The target is the protein component of ribonuclease P from Spirochaetales, part of the enzyme that trims the 5′ ends of precursor tRNAs. The site on it is formed by two helices and nearby loops, with aromatic side chains bordered by charged ones, mostly arginines.

Target sequence: MGTDLVRTGRFTREERIKRSADIQNLFKTGKRVGVSGAKMFVLPNNTDKNRIAFTLPRGYGNAVERNRSKRVSREAYRYFKAFLNTGYDMIFLVYPGNDSFRTRCAQFRYLCQKAGILSL

Starting binder, a helical miniprotein of 89 residues: SLKERIEKLMELVAEVWYQTVQGIKKAEREGKKEKAEKLIEILEEVNEAILGFLDIIKNGKLSKEERIEKIKEIRKVEKRLNKELQAEL

This is the structural model for those sequences.
């Protein structure tokens, strides 16, 4: 209760792209935008909700590094989700590099702006 | 520009938000309930600043001058909250 009231941008199970087929379709047919160290793939999903997958390339690092990177990406999404237009499936793909939250937020924001889904 | 000022301030608020969230998790792991409660109060005010950004973005009836004033208010809040946060960390 208190956590939900004091935290913006909860990431729920319904916001996760679960099916491999949906992820592959998004890679294949989604609008692609890029910035140094990261890419985003975006596709309308004909709903009123956003869904996202956090991905890393093969060889990104070991399990600990990969899990940390995905957590940082998820936190960036949680911060920004209230500022996004809804109705999109997204892949946020991050390459090895600066894994600070500051950098990840800048990458995520810029990609959303380039993709046209940021409400600014 | 106004857009650049909003984006830079959003990044500053994002950092305070992130550090506060991580600080709450750490305080809870360490059993420091009073510190966690103080950090939750800070987070509540950070969330109000985030709602202020949404108002600036979504309220199409705000003049440029009104947007600038709201940005100044949020910047003052961000500076105060960052100072309070660092004192708790």
């Amino acid at each position: 209760m208190g956590t939900d009231l004091v935290r913006t941008g909860r990431f729920t199970r319904e916001e996760r792209i679960k099916r491999s087929a949906d992820i592959q379709n998004l890679f294949k047919t989604g609008k692609r935008v890029g910035v140094s160290g990261a890419k985003m793939f975006v596709l309308p999903n004909n709903t009123d909700k956003n869904r996202i997958a956090f991905t890393l390339p093969r060889g990104y690092g070991n399990a600990v590094e990969r899990n940390r990177s995905k957590r940082v990406s998820r936190e960036a999404y949680r911060y920004f989700k209230a500022f996004l237009n809804t109705g999109y499936d997204m892949i946020f793909l991050v390459y090895p590099g600066n894994d600070s939250f500051r950098t990840r937020c800048a990458q995520f924001r810029y990609l959303c702006q380039k993709a046209g889904i940021l409400s600014l | 520009s106004l857009k650049e000022r909003i984006e830079k301030l959003m990044e500053l608020v994002a950092e305070v938000w992130y550090q506060t969230v991580q600080g709450i998790k750490k305080a809870e792991r360490e059993g420091k309930k009073e510190k966690a409660e103080k950090l939750i109060e800070i987070l509540e005010e950070v969330n109000e600043a985030i709602l202020g950004f949404l108002d600036i973005i979504k309220n199409g009836k705000l003049s440029k001058e009104e947007r600038i004033e709201k940005i100044k208010e949020i910047r003052k809040v961000e500076k105060r909250l960052n100072k309070e946060l660092q004192a708790e960390l």

Every structure and binding effect described here is a computational prediction, not a measurement.

At the start, the binder's first helix lays M10, V13, A14, W17 and Y18 across the target surface around Y79, F80 and F101, while its E7 and E11 form salt bridges with target R109. The second helix gathers I50, F53, L54 and I57 around target F83. Each mutant is made from and compared with the template, meaning the best design so far.

A14→T is predicted to bind far worse. Binder A14, in the first helix, lies against target Y79 and hydrogen bonds to it through the backbone, whereas the mutant cannot be placed reliably on the target. Threonine branches close to the backbone and probably needs more room than this spot offers. The template keeps alanine.

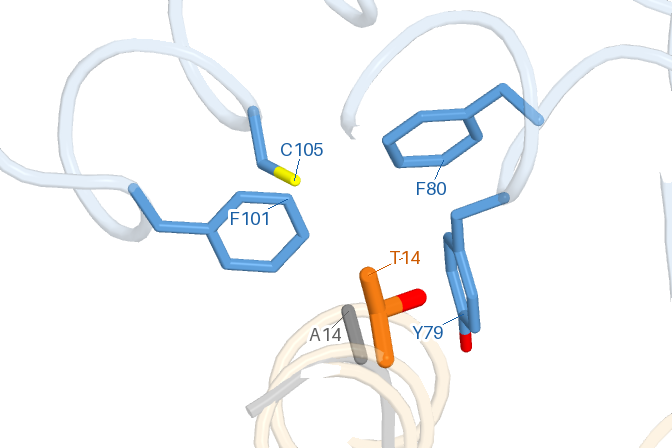
A14→T laid onto the earlier design's pose, with the old side chain in gray, the new one in orange, and target Y79, F80, F101 and C105 in blue. The close-ups each come from a single predicted structure, whose polar contacts are dashed; the description keeps to bonds found in a majority of the models.

The double mutant N47→L/E88→L is expected to be a much weaker binder. In the template, N47 on the second helix grazes target V6, R7 and T8, and E88 on the third has no lasting contact. With both leucines, no convincing complex emerges. Replacing polar side chains with greasy ones may be costly at either position, but the effects cannot be separated, and neither edit is kept.

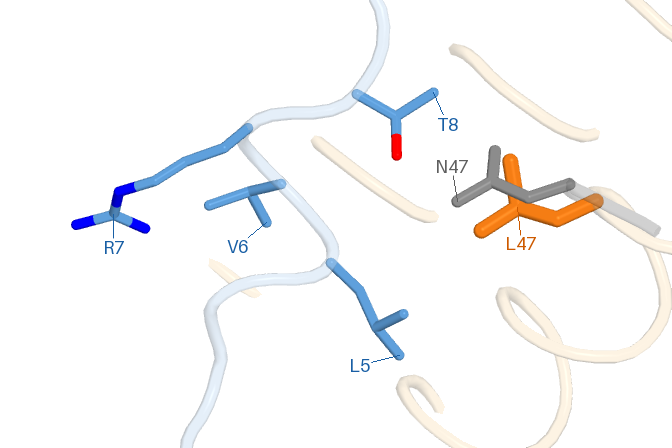
N47→L beside target L5, V6, R7 and T8.

E44→F is predicted to be strongly deleterious. Binder E44, on the second helix, does not consistently touch the target, yet the mutant has no well-defined binding position. No lost contact explains this, although a large aromatic ring may be ill suited to a spot that probably faces water. The edit is dropped.

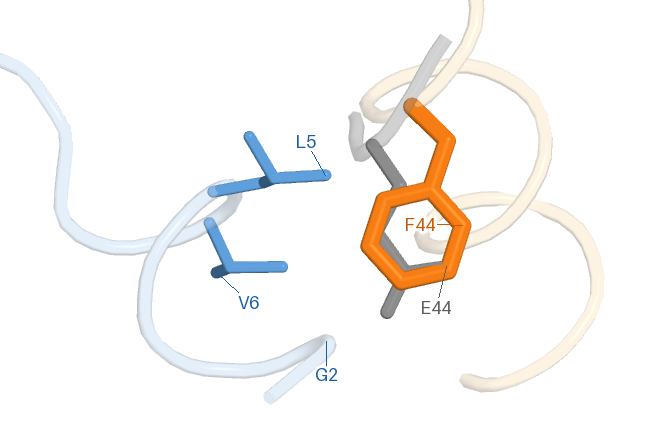
E44→F with target G2, L5 and V6.

E44→R is predicted to bind better. Arginine finds no regular partner on the target either, and binder I50 loses its contact with target T8, so the contacts do not account for the gain. Since phenylalanine also removes the negative charge, that alone is unlikely to be enough; the position may need to stay polar as well. This mutant becomes the template.

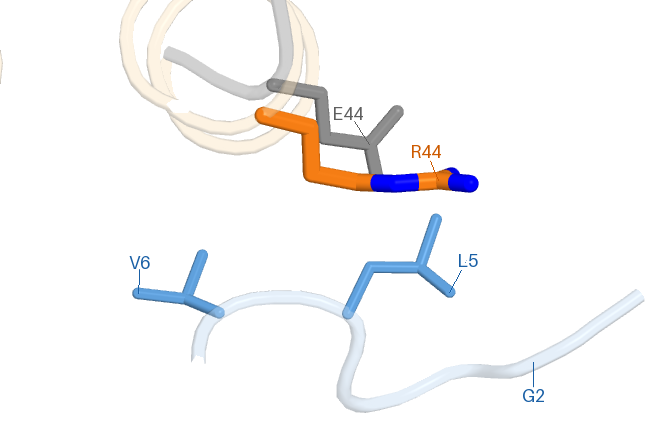
E44→R with target G2, L5 and V6.

With E11→F, the binder is predicted to bind more tightly. In the current template, E11 on the first helix only brushes target R102. Phenylalanine settles against target F80, C105, A106 and R109, and elsewhere binder N47 gains a hydrogen bond to target T8. The likely benefit is that the ring covers a largely nonpolar patch that glutamate leaves unused. Even arginine can contribute to such a patch through its hydrocarbon stem. F11 is carried forward.

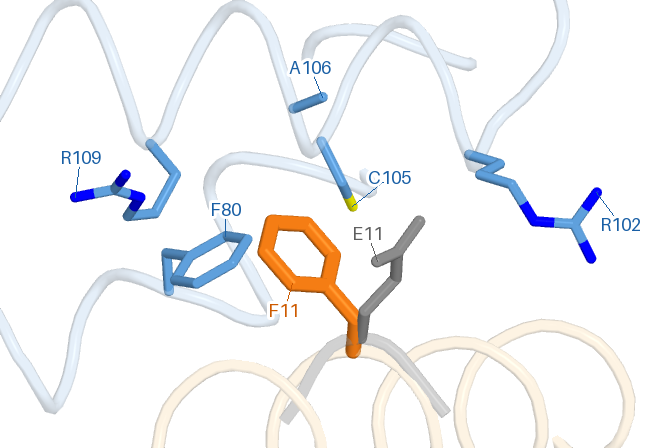
E11→F among target F80, R102, C105, A106 and R109.

V21→R/F53→I is expected to give a stronger binder. On the first helix, V21 hardly reaches target E75 and R78, while the longer arginine forms a salt bridge with E75, despite coming near the positive charge of R78. On the second helix, isoleucine preserves the contact with target F83. Binder K3 and I6 also pick up target L120. The salt bridge is a plausible contributor, but neither edit is tested alone. Both enter the template.

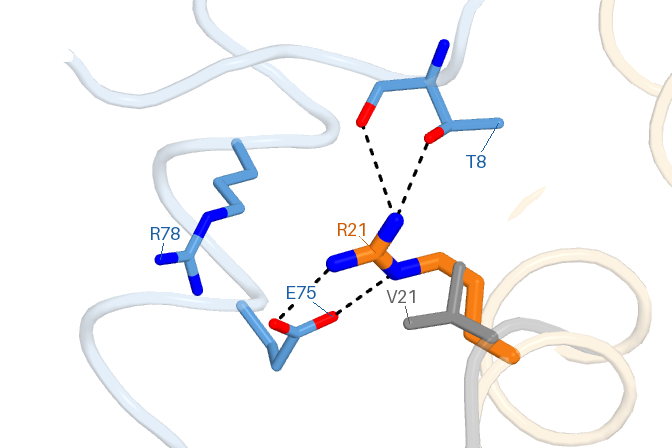
V21→R with target T8, E75 and R78.

V13→T is predicted to be neutral. Binder V13 now makes only glancing contact with target Y79, and threonine does the same. The two side chains have similar shapes, and exchanging a methyl for a hydroxyl presumably matters little where contact is so light. The template retains valine.

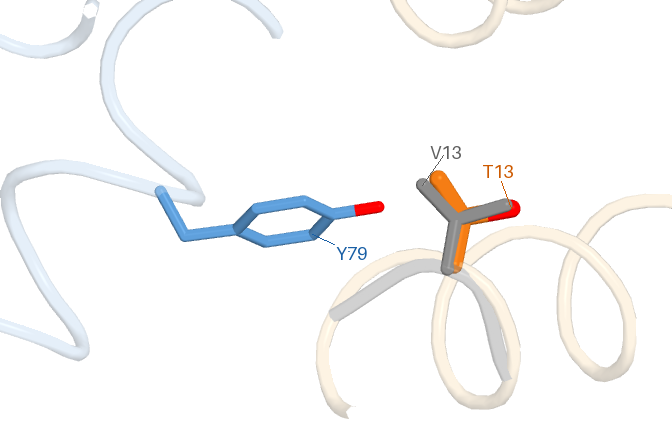
V13→T next to target Y79.

The mutant W17→L/E48→F is much less likely to bind, by the model. Binder W17 spans target E75, R78, Y79 and F101, of which leucine reaches only Y79. The backbone hydrogen bond from binder A14 to Y79 disappears, as does the contact of binder I6 with target L120. On the second helix, F48 reaches target L5, where glutamate had no partner. Losing the broad tryptophan ring seems the likelier cause, though the pair does not prove it. Both edits are discarded.

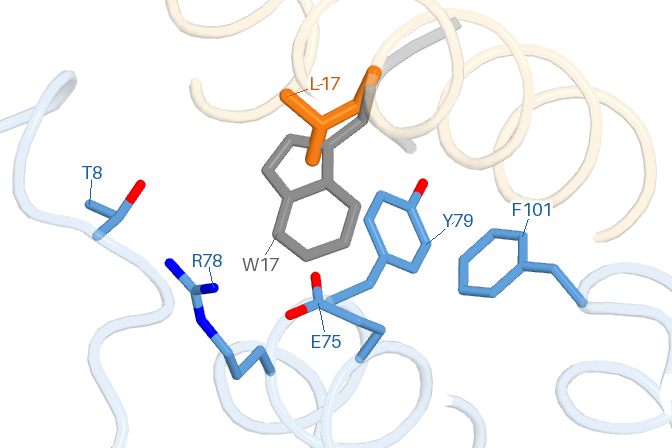
W17→L with target T8, E75, R78, Y79 and F101.

K58→Q is predicted to bind far more weakly. In the template, K58 on the second helix just skims target A82 and S119. The mutant docks differently, with Q58 against target C105 and A106 and hydrogen bonded to R109, on the patch that binder F11 otherwise occupies. These new contacts therefore belong to another arrangement and are not additions to the old one. Why such a lightly engaged lysine matters so much is unclear from its contacts. It stays in the template.

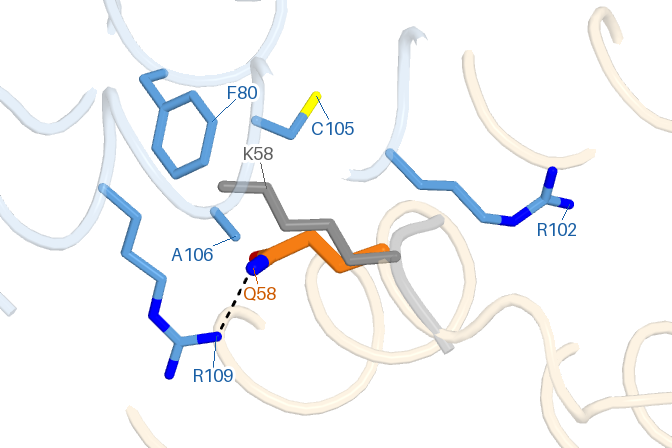
K58→Q with the old binder laid onto the new pose, near target F80, R102, C105, A106 and R109.

E48→M leaves predicted binding about the same. Neither glutamate nor methionine keeps in touch with the target from this second-helix position, so the added nonpolar surface apparently has nothing to cover. The template is unchanged.

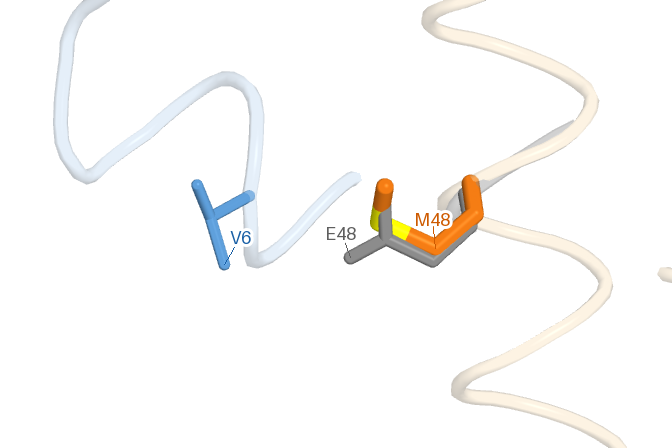
E48→M with target V6.

The pair E48→G/I53→R is predicted to be highly deleterious. Binder position 48 remains uninvolved, but R53 gives up the contact that isoleucine makes with target F83. Binder I57 also loses F83, L54 loses target A82, and I6 loses target L120. A charge may disrupt the nonpolar cluster around F83, and glycine may loosen the helix that carries it. Either or both could be responsible, and neither is kept.

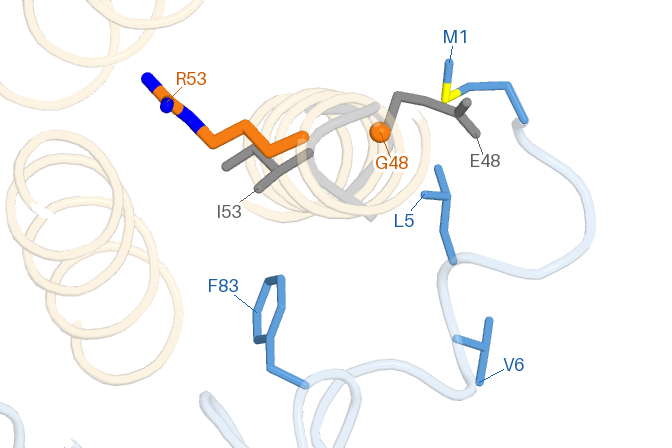
E48→G/I53→R with target M1, L5, V6 and F83.

L43→K is expected to bind about as well as the template. Binder L43, on the second helix, touches target V6 in the starting design but has no persistent contact by now, and neither does lysine. Nearby, binder E48 gains a salt bridge with target R7, and binder I50 and L51 meet target V6 and R7 respectively, while N47 stops resting on target T8. This reshuffling along the target's N-terminal loop brings no evident net gain, so leucine stays.

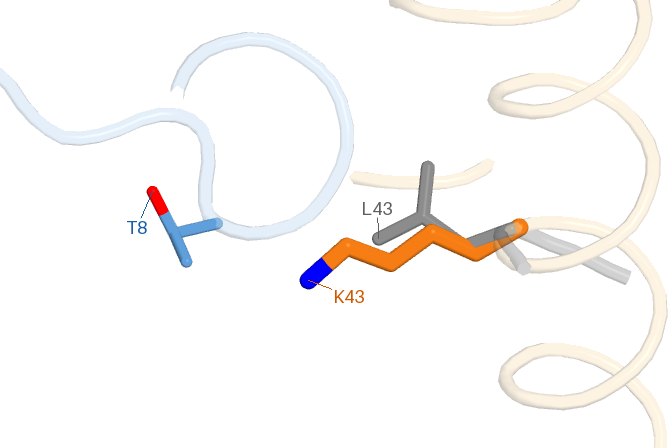
L43→K with target T8.

For E48→D, the predicted effect is neutral. Aspartate keeps the charge on a shorter side chain and, like glutamate, stays clear of the target. Binder N47 again loses its packing against target T8 without apparent cost. Together with the methionine result, this suggests some freedom at position 48. The edit is not adopted.

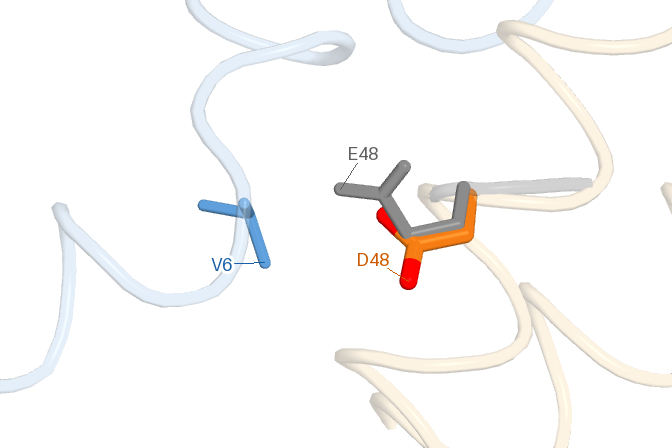
E48→D with target V6.

L54→R is predicted to be beneficial. Both side chains lie against target A82 and F83 from the second helix, arginine probably using its hydrocarbon stem while its charged tip stays in water. The contacts change elsewhere: binder K58 now rests on F83 and hydrogen bonds to its backbone, and V13 closes on target Y79, while binder I6 and M10 lose target L120 and F80 respectively. The gain may come from this small reseating of the helices. R54 joins the template.

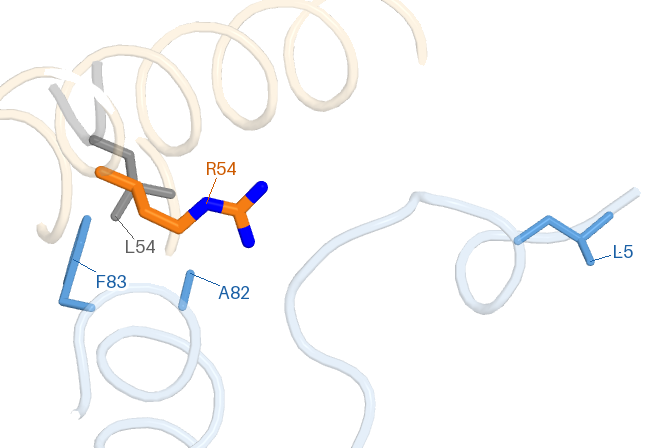
L54→R with target L5, A82 and F83.

E7→L is about as likely to bind as the template, by the model. Binder E7, early in the first helix, leans on target R109 and forms a salt bridge with it. Leucine cannot pair with the charge, but it still touches R109 and adds target L120. Nonpolar contact may offset the lost bridge, or the bridge may be worth little. Glutamate is retained.

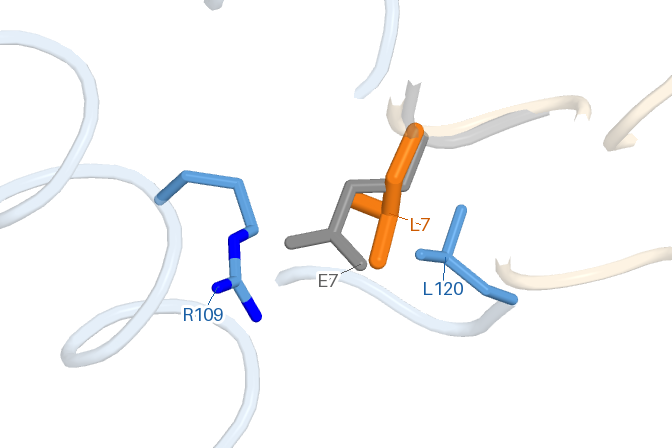
E7→L beside target R109 and L120.

E7→D is predicted to bind neither better nor worse. Aspartate preserves both the packing and the salt bridge with target R109, and also meets target L120. Binder M10 trades L120 for target F80, and binder K58 loses a hydrogen bond to target N85. These shifts seem to balance, and the template stays as it is.

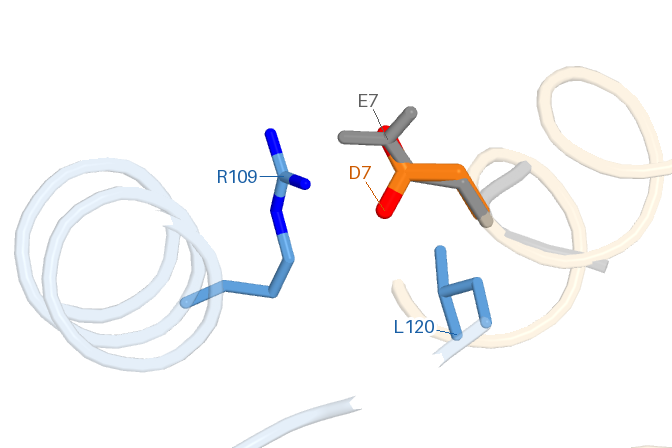
E7→D beside target R109 and L120.

With Y18→V, expected binding is essentially unchanged. Binder Y18, on the first helix, contacts target E75 and F101, whereas valine keeps only F101. The large ring thus appears dispensable, perhaps because binder W17 and R21 already engage E75. The edit is not carried forward.

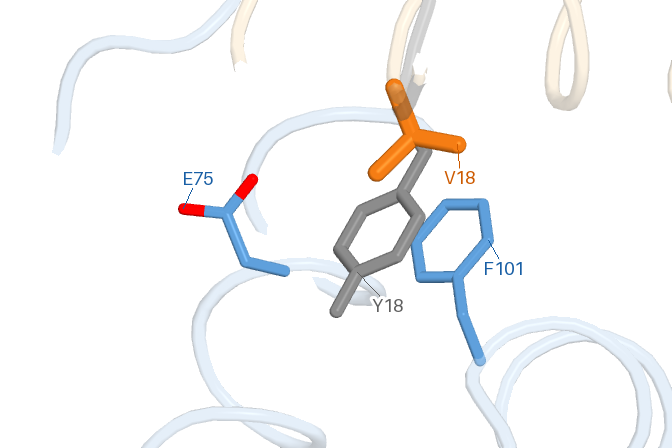
Y18→V with target E75 and F101.

The best design overall is the template that emerges from L54→R. It carries E11→F/V21→R/E44→R/F53→I/L54→R, has a confidently modelled interface, and is predicted to bind far better than the start.

Final sequence: SLKERIEKLMFLVAEVWYQTRQGIKKAEREGKKEKAEKLIEILREVNEAILGIRDIIKNGKLSKEERIEKIKEIRKVEKRLNKELQAEL

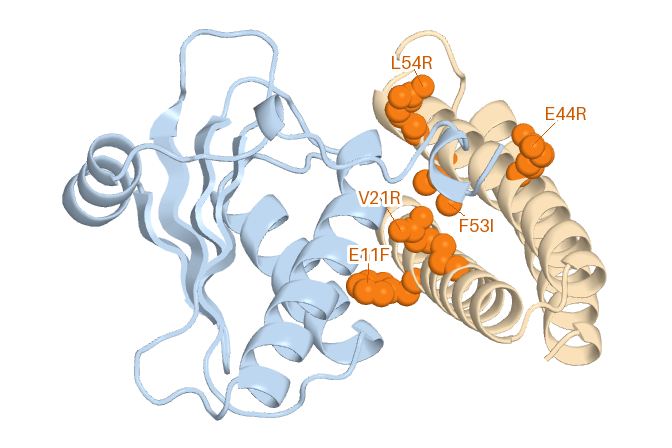
The whole final complex, with the target in pale blue, the binder in pale orange, and side chains that differ from the start as orange spheres.

Against this target, the predictions favor a binder that covers the aromatic residues Y79, F80, F83 and F101 with two helices. On the binder's first helix, that means a small residue at 14, whose backbone joins that of M10 in hydrogen bonding to target Y79, a large nonpolar ring at 11 for the patch around target C105 and A106, and probably tryptophan at 17. Arginine at 21, opposite target E75, is favored in combination with isoleucine at 53. On the second helix, the preferred design surrounds target F83 with nonpolar side chains at 50, 53 and 57, arginine at 54 and lysine at 58. It also keeps asparagine at 47 to hydrogen bond with target T8, and has arginine at 44 despite the lack of a direct contact.

Binder positions 7, 13, 18, 43 and 48 tolerate the single edits tried, with no predicted gain. The predictions argue against threonine at 14, phenylalanine at 44 and glutamine at 58. Less certainly, because the evidence comes from paired edits, they also discourage shrinking W17, placing a charge at 53, putting glycine or phenylalanine at 48, and using leucines at 47 and 88. Added nonpolar bulk looks most useful where the target offers a matching surface, as it does opposite binder position 11.